# A nanobody interface on a GAF domain-containing protein from Mikania micrantha

Target sequence: MNSEGIENIINEFIYEKGSALFQCWQYKLDQGNPSLTVEGQPFRFYKKCKGLERYRTNCLTNDESQQYLLDGLPAEERIAYQRTSSDPNQAMGLLVVPVYKGTRLVGFIELTTHKPKKDYDDEFLRLSSLLKREGFATKGLTV

Starting nanobody (VHH) sequence: DVQLQASGGGSVQAGGSLRLSCVASQNISDLNALGWYRQVPGSQRERVALIFEGRTRYAGSVEGRFTISRDNAKNSIYLQMNNLKPEDSAVYYCRALSFGDYWGQGTQVTVSS

Predicted complex (target, then binder):
């Protein structure tokens, strides 16, 4: 998943409604065993905050942090506070977008926002447009 | 950005000790996590030791033999390696995590039997 196309997307994608983290999960299928990692993959903070920094550090250092992606995609509107802190006042918003090259799942783009939104429709449409421009697809193979 | 300069590697016989050092260009007291990784040619980097949220963690293969530490006044991170084994031979990299992800240039450790 680390490619010029993904780096172009991360450099052009703008989030201005507060602090957010854009990070990429590389998908690997090793002899039938799926795994995901943010290690070595592009990322960007939009207005730094300690909660997002700690969340990303957990993604890099806790092998179980990928489990929600391996169990399938979350619903369209998602809150991802259960993996970032034991403090319930630090609930975060989550948009997860699967990334395909042709028919092959290559990974996921995750936008994690310090303050949850009711929906991420605008962000999803902008990400989908950028992905398509760079030769990727999202949300499966149906046209 | 944080620049990291690793040093202290070398050749040692099995059972020996080495202390690796990593000097940061900026104040390490504000960094979220500090770690040491190692890589043998043809393999992925593996985590050896980590300081995160005031706690230290070690790979099982080095626990009890290696100690990670920090000196905020010297902007330095250390790895004390005792009872070294030939399988500890690798390039060792320090890592700092904050809003950025920073790596040292590596220092070679070679343990002969």
């Amino acid at each position: 998943m680390n490619s010029e196309g993904i780096e172009n997307i991360i450099n052009e994608f703008i989030y201005e409604k507060g602090s957010a983290l854009f990070q990429c999960w590389q998908y690997k299928l090793d002899q039938g065993n799926p795994s995901l990692t943010v290690e070595g993959q592009p990322f960007r903070f939009y207005k730094k905050c300690k909660g997002l920094e700690r969340y990303r550090t957990n993604c890099l250092t806790n092998d179980e942090s990928q489990q929600y992606l391996l169990d399938g995609l979350p619903a369209e509107e998602r809150i991802a506070y259960q993996r970032t802190s034991s403090d319930p006042n630090q609930a975060m918003g989550l948009l997860v977008v699967p990334v395909y090259k042709g028919t092959r799942l290559v990974g996921f783009i995750e936008l994690t926002t310090h303050k949850p939104k009711k929906d991420y429709d605008d962000e999803f449409l902008r990400l989908s447009s950028l992905l398509k421009r760079e030769g990727f697809a999202t949300k499966g193979l149906t046209v | 950005d944080v620049q990291l300069q690793a040093s202290g590697g070398g050749s040692v016989q099995a059972g020996g000790s080495l202390r690796l050092s990593c000097v940061a260009s900026q104040n390490i007291s504000d960094l979220n996590a500090l770690g040491w990784y190692r890589q043998v040619p043809g393999s992925q980097r593996e985590r050896v030791a980590l300081i995160f949220e005031g706690r230290t963690r070690y790979a099982g293969s080095v626990e009890g033999r290696f100690t990670i530490s920090r000196d905020n006044a010297k902007n330095s991170i250390y790895l004390q390696m005792n009872n070294l084994k030939p399988e500890d031979s690798a390039v060792y990299y320090c890592r700092a995590l904050s809003f950025g992800d920073y790596w040292g240039q590596g220092t070679q450790v070679t343990v002969s039997s």

The site on the target comprised a helical face (K50, E53, R54, R56, T57, N58, L60 and T61), strand residues F43 and F45, and loop residues E39, K48, C49, N62 and D63. Numbering runs sequentially along each chain, not by an antibody scheme. Every structure and binding outcome was predicted, not measured.

Each mutant was built on the working design, the best so far, and compared with it. The starting nanobody could not be placed reliably on the target, so its residues had no assignable contacts.

## CDR3 and neighbouring loop positions

The first mutant, A33->K/L97->M/D101->A, added a positive charge to the binder's CDR1, while CDR3 gained a flexible methionine and lost an acid. It ranked lower than the start. Its placement remained uncertain, leaving no contacts to explain the decline.

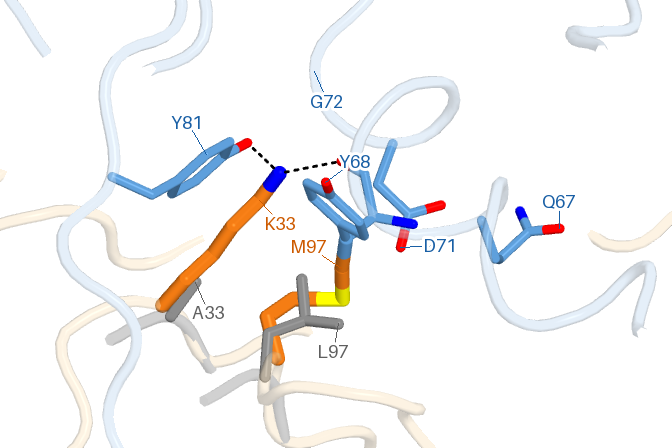
L97->M and A33->K near target Q67, Y68 and D71, with the old binder laid onto the new pose (old side chains gray, new ones orange, target residues blue). In every panel, a dashed line is a polar contact in that particular model; the description keeps to bonds found in a majority of the models.

R95->D/F99->Q/G100->S reversed a charge in CDR3 and replaced an aromatic ring and a glycine with polar residues. Predicted affinity decreased, again without a dependable pose to interpret.

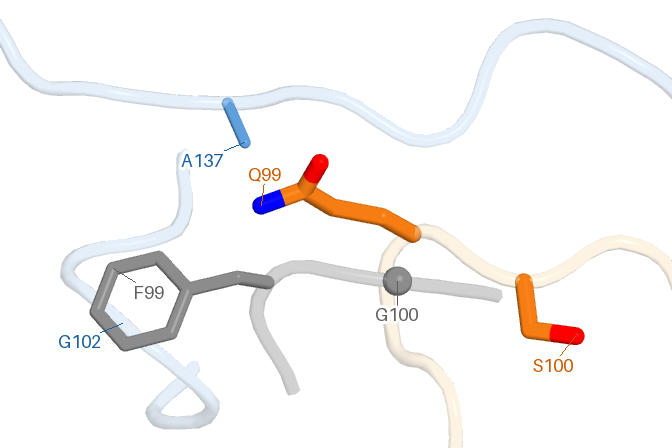
F99->Q and G100->S near target G102 and A137, with the old binder laid onto the new pose.

S98->G removed a small hydroxyl-bearing side chain from CDR3. The ranking was essentially unchanged and the pose unresolved, so the serine stayed.

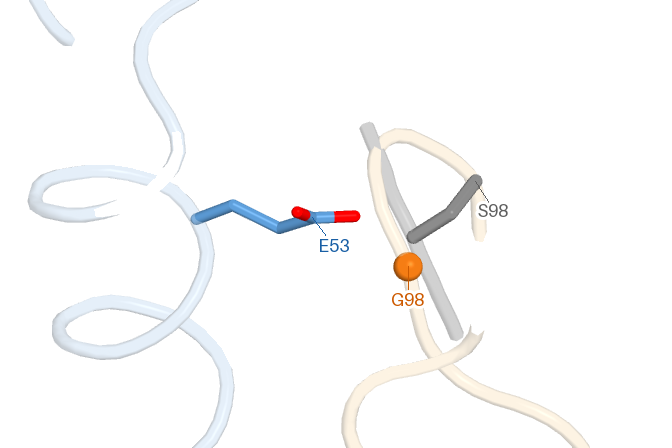
S98->G beside target E53.

S98->R/D101->N made CDR3 more positive by adding a base and neutralizing an acid. This mutant came out behind in the prediction, with no defined interface to suggest why.

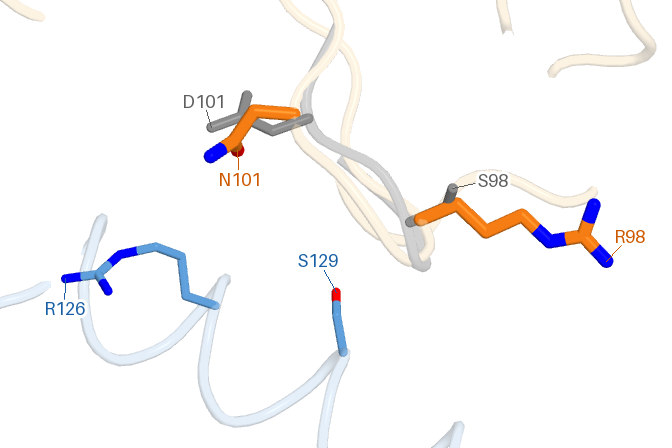
S98->R/D101->N near target R126 and S129, with the old binder laid onto the new pose.

R95->M/S98->Y/F99->K relocated both the positive charge and an aromatic ring within CDR3. Predicted binding was weaker, and the nanobody still had no settled position.

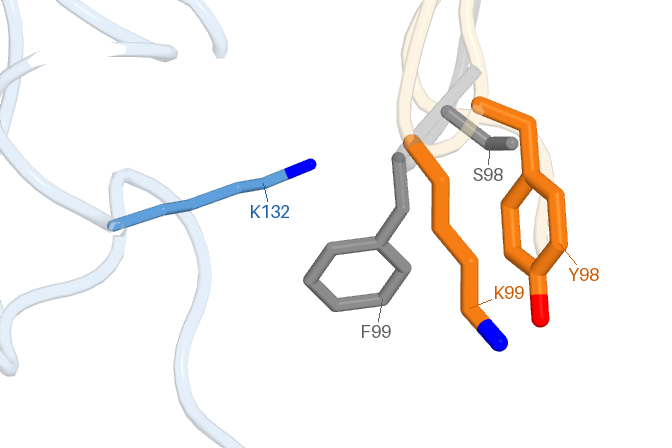
F99->K and S98->Y near target K132, with the old binder laid onto the new pose.

L50->P/S98->D put a proline in CDR2 and an acid in CDR3. The pair was expected to hurt binding. Proline can disrupt a strand, but without a reliable pose neither mutation could be blamed.

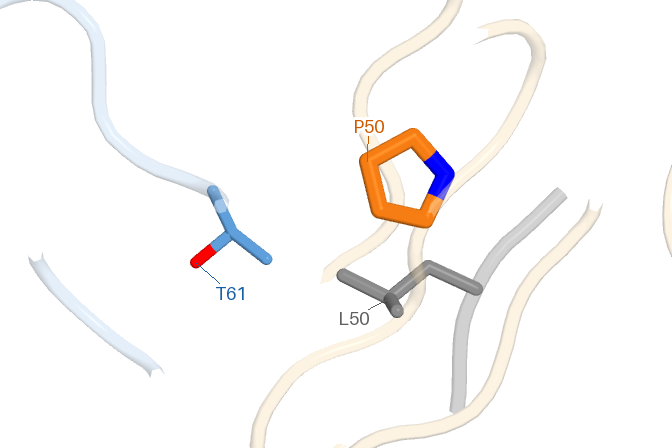
L50->P beside target T61.

## The loops facing the target helix

A33->G removed a single methyl group from the binder's CDR1. The mutant ranked higher and became the working design. The nanobody could now be placed, although its G33 made no consistent target contact. The benefit was probably indirect, through extra room or backbone freedom.

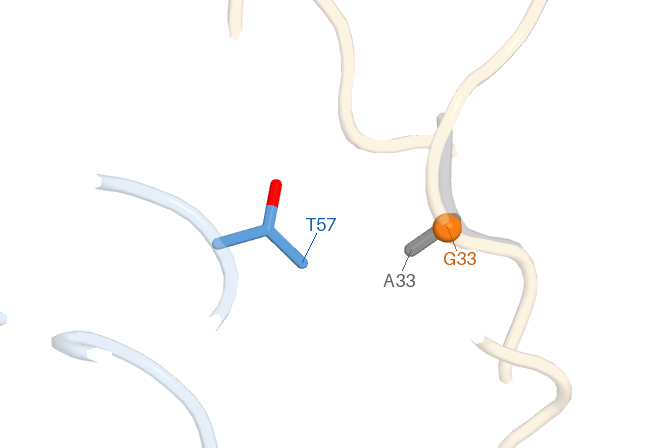
A33->G beside target T57.

N32->L/L97->F changed two binder residues facing the helix. N32 had rested against target E53 and R54, hydrogen bonding to the E53 backbone and to T57, while binder L97 had touched target T57. Predicted affinity increased, and both mutations were kept. L32 lay against the same target residues without those hydrogen bonds, and F97 spanned target T57, L60 and T61. Binder framework residue R47 also gained a hydrogen bond to the target L60 backbone. Broader nonpolar coverage of the helix plausibly outweighed the lost bonds, though neither mutation was tested alone.

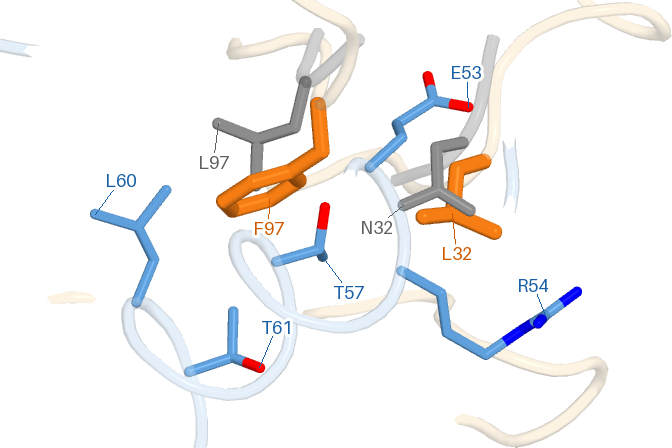
N32->L/L97->F with target E53, R54, T57, L60 and T61.

In S98->A/G100->R, the binder gave up a serine that hydrogen bonded to target E53 and a glycine that grazed target F43. Predicted binding was far weaker, and the pose became unreliable. The missing hydroxyl, crowding by the long arginine, or both may have unsettled CDR3.

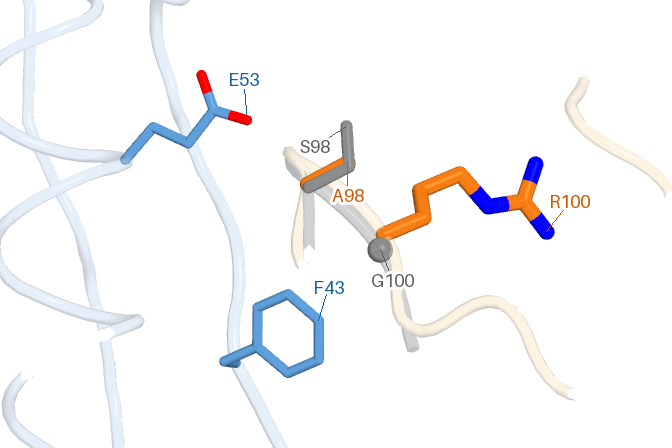
S98->A/G100->R with target F43 and E53.

F52->N/S98->G removed the same serine, along with a CDR2 ring that had covered target R54, T57 and N58. The mutant came out ahead in the prediction and was carried forward. Binder N52 hydrogen bonded to target N58 and D63 and leaned on T61, while G98 lightly brushed target F43, R56, T57 and L60. The pose shifted, with binder L31 meeting target K50, E53 and R54 as L32 lost its packing. An amide likely suited this polar patch better than a ring, although glycine, neutral in the starting design, may also have contributed here.

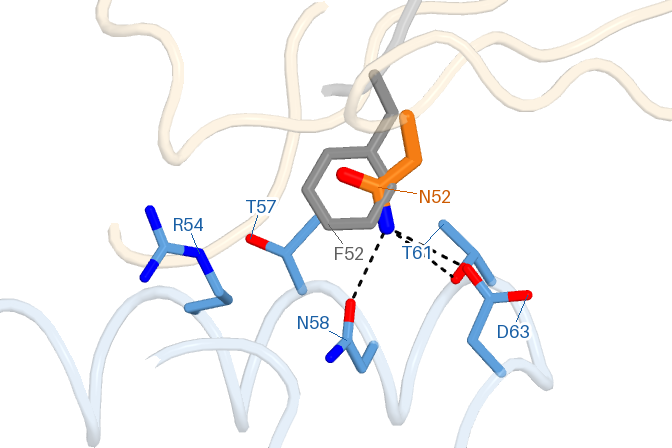
F52->N with target R54, T57, N58, T61 and D63.

## CDR2 and the loop around target D63

L32->E/R57->G replaced a binder leucine that now only skimmed target T57, and an arginine that formed a salt bridge with target D63 and a hydrogen bond to the N62 backbone. It ranked far lower and could no longer be placed with confidence. The new acid may have been repelled by target E53, while glycine may have loosened CDR2.

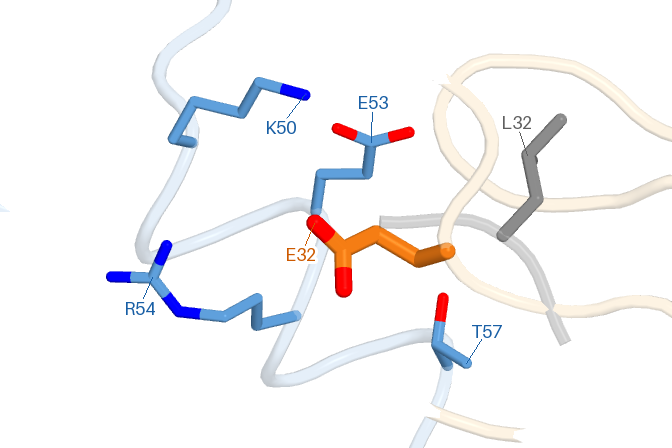
L32->E with target K50, E53, R54 and T57.

N52->Y/R55->H altered two binder partners of target D63: N52, which hydrogen bonded to it and to target N58, and R55, which formed a salt bridge with it. Predicted affinity decreased sharply. Y52 kept a bond to target N58 and pressed against T57, but H55 found no lasting contact. The pose moved, with binder L32 regaining helix contacts as L31 lost them. Losing both links to D63 and fitting a larger side chain were plausible costs.

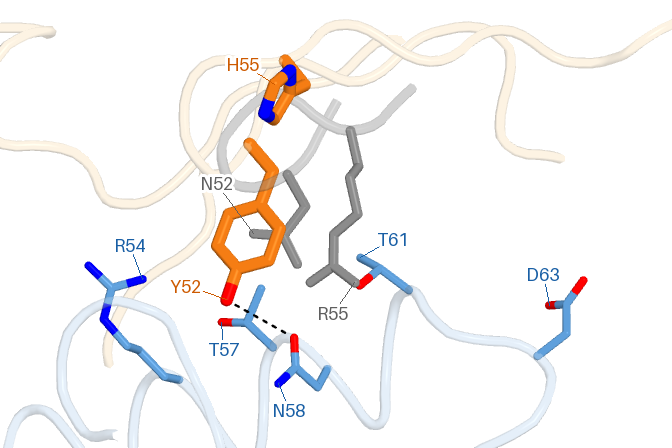
N52->Y/R55->H with target R54, T57, N58, T61 and D63.

## The patch around target F45

F99->Y added a hydroxyl to the CDR3 ring that lay against target F45 and E53. The mutant fell far behind in the prediction. Y99 touched the same residues, so the contacts did not explain the drop. One possibility was that its hydroxyl was partly buried without a partner.

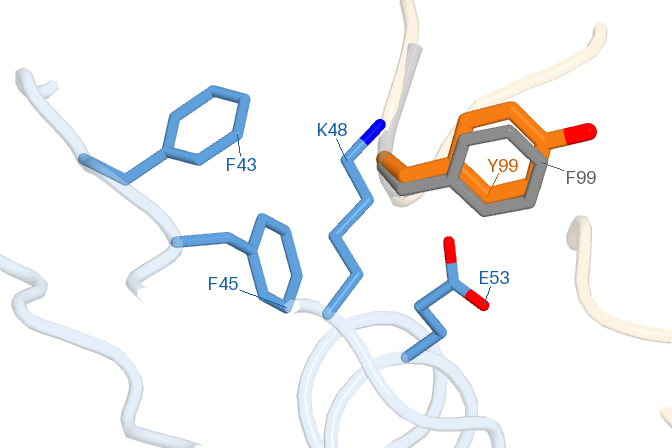
F99->Y with target F43, F45, K48 and E53.

E53->D/R57->Y/F99->Y combined that mutation with two in CDR2. Binder E53 had formed a salt bridge with target R54, binder R57 had engaged target N62 and D63, and F99 had rested on target F45 and E53. Predicted binding was far stronger, and this became the working design.

The shorter binder D53 preserved its salt bridge, whereas Y57 scarcely reached target D63. Y99 now nestled against target F45, K48, C49 and E53 and hydrogen bonded to the backbones of C49 and K50. In CDR1, D30 gained a salt bridge with target K48, L32 gained packing and a backbone hydrogen bond with target E53, and L31 lost its helix packing. The same tyrosine had ranked far lower alone, so the CDR2 mutations may have let the nanobody settle where the hydroxyl found partners.

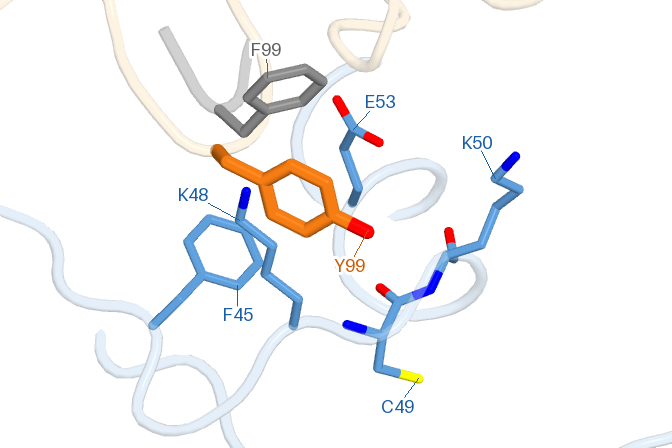
F99->Y with target F45, K48, C49, K50 and E53.

## The helical surface around target T57

Y57->I/F97->A/G98->S removed the binder ring covering target T57, L60 and T61. It also changed two lightly engaged residues, Y57 near target D63 and G98 near target F43, F45 and the helix. The mutant ranked far lower and had no trustworthy pose. Loss of the F97 packing was a likely contributor, though the three effects were not separable.

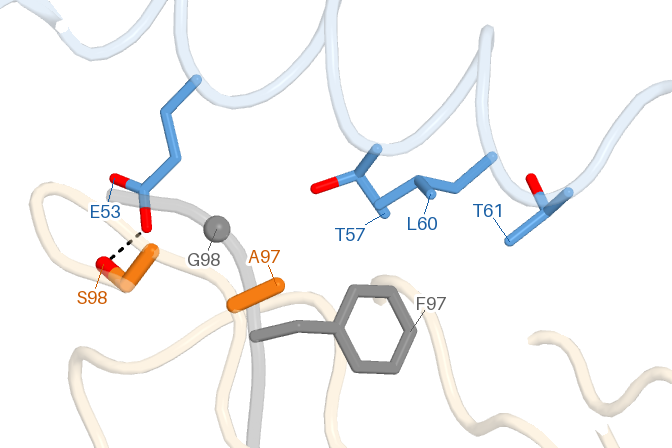
F97->A and G98->S with target E53, T57, L60 and T61.

F97->S changed only that ring over target T57, L60 and T61, substituting a small polar group. It was expected to hurt binding severely, and the defined pose disappeared. Since leucine had supported a pose here, whereas the serine and alanine mutants had none, the position appeared to need hydrophobic bulk.

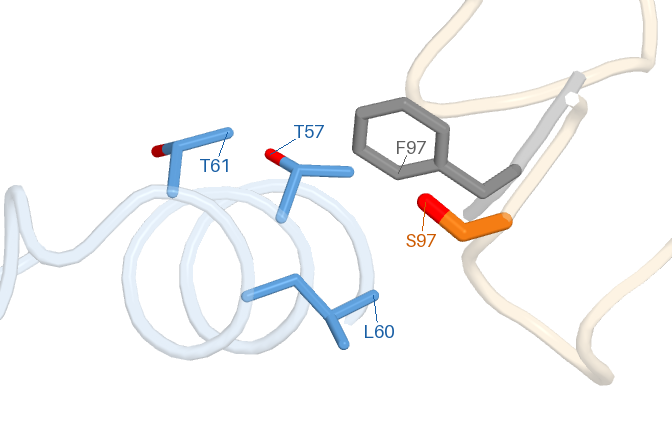
F97->S with target T57, L60 and T61, the mutant laid onto the earlier design's pose.

L31->N/G33->Q/N52->S changed binder L31 and G33, which had only marginal contact with target E53 and T57, respectively. It also shortened N52, by then hydrogen bonded to target T57, N58, T61 and D63. Predicted affinity decreased greatly, and placement became uncertain. Glutamine may have crowded a position where glycine had outranked even alanine, and serine probably could not reproduce the amide's network.

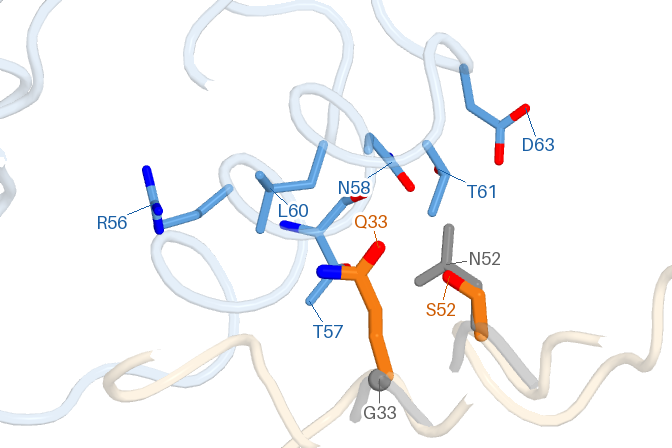
N52->S and G33->Q with target T57, N58, T61 and D63, the mutant laid onto the earlier design's pose.

## The interface as a whole

The best design carried N32->L/A33->G/F52->N/E53->D/R57->Y/L97->F/S98->G/F99->Y. It ranked far higher than the start and had a confidently predicted interface.

Final sequence: DVQLQASGGGSVQAGGSLRLSCVASQNISDLLGLGWYRQVPGSQRERVALINDGRTYYAGSVEGRFTISRDNAKNSIYLQMNNLKPEDSAVYYCRAFGYGDYWGQGTQVTVSS

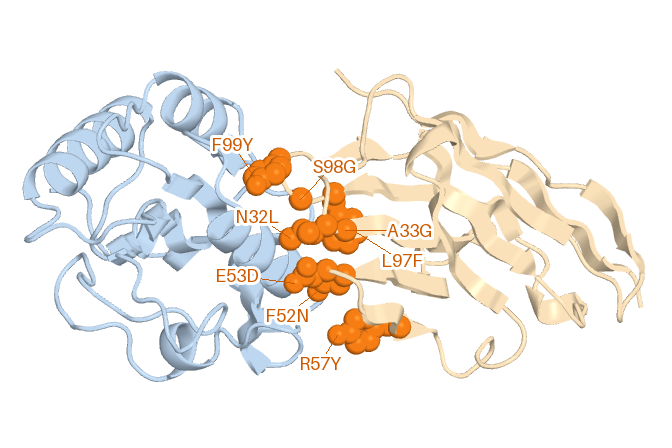
The whole final complex, with the target pale blue, the binder pale orange and side chains that differ from the start as orange spheres.

The predictions favored a binder that covered the target helix with nonpolar side chains and matched the polar groups around it. The clearest preference was for a large hydrophobic residue at binder position 97, over target T57, L60 and T61, with binder R47 and L50 also meeting the helix near T61. Glycine was preferred at position 33. Evidence from combined mutations supported leucine at 32 against target E53 and R54, glycine at 98, and asparagine at 52 bonding to target T57, N58, T61 and D63. Salt bridges joined binder D30, D53 and R95 to target K48, R54 and E39, respectively, although none was tested in isolation.

Tyrosine at binder position 99 was favored only alongside D53 and Y57, where its hydroxyl could reach the target backbone. The predictions argued against introducing it alone or putting a small residue at 97. Less certainly, because these mutations came in groups, they also disfavored long side chains at 33 or 100, an acid at 32, and replacement of the amide at 52.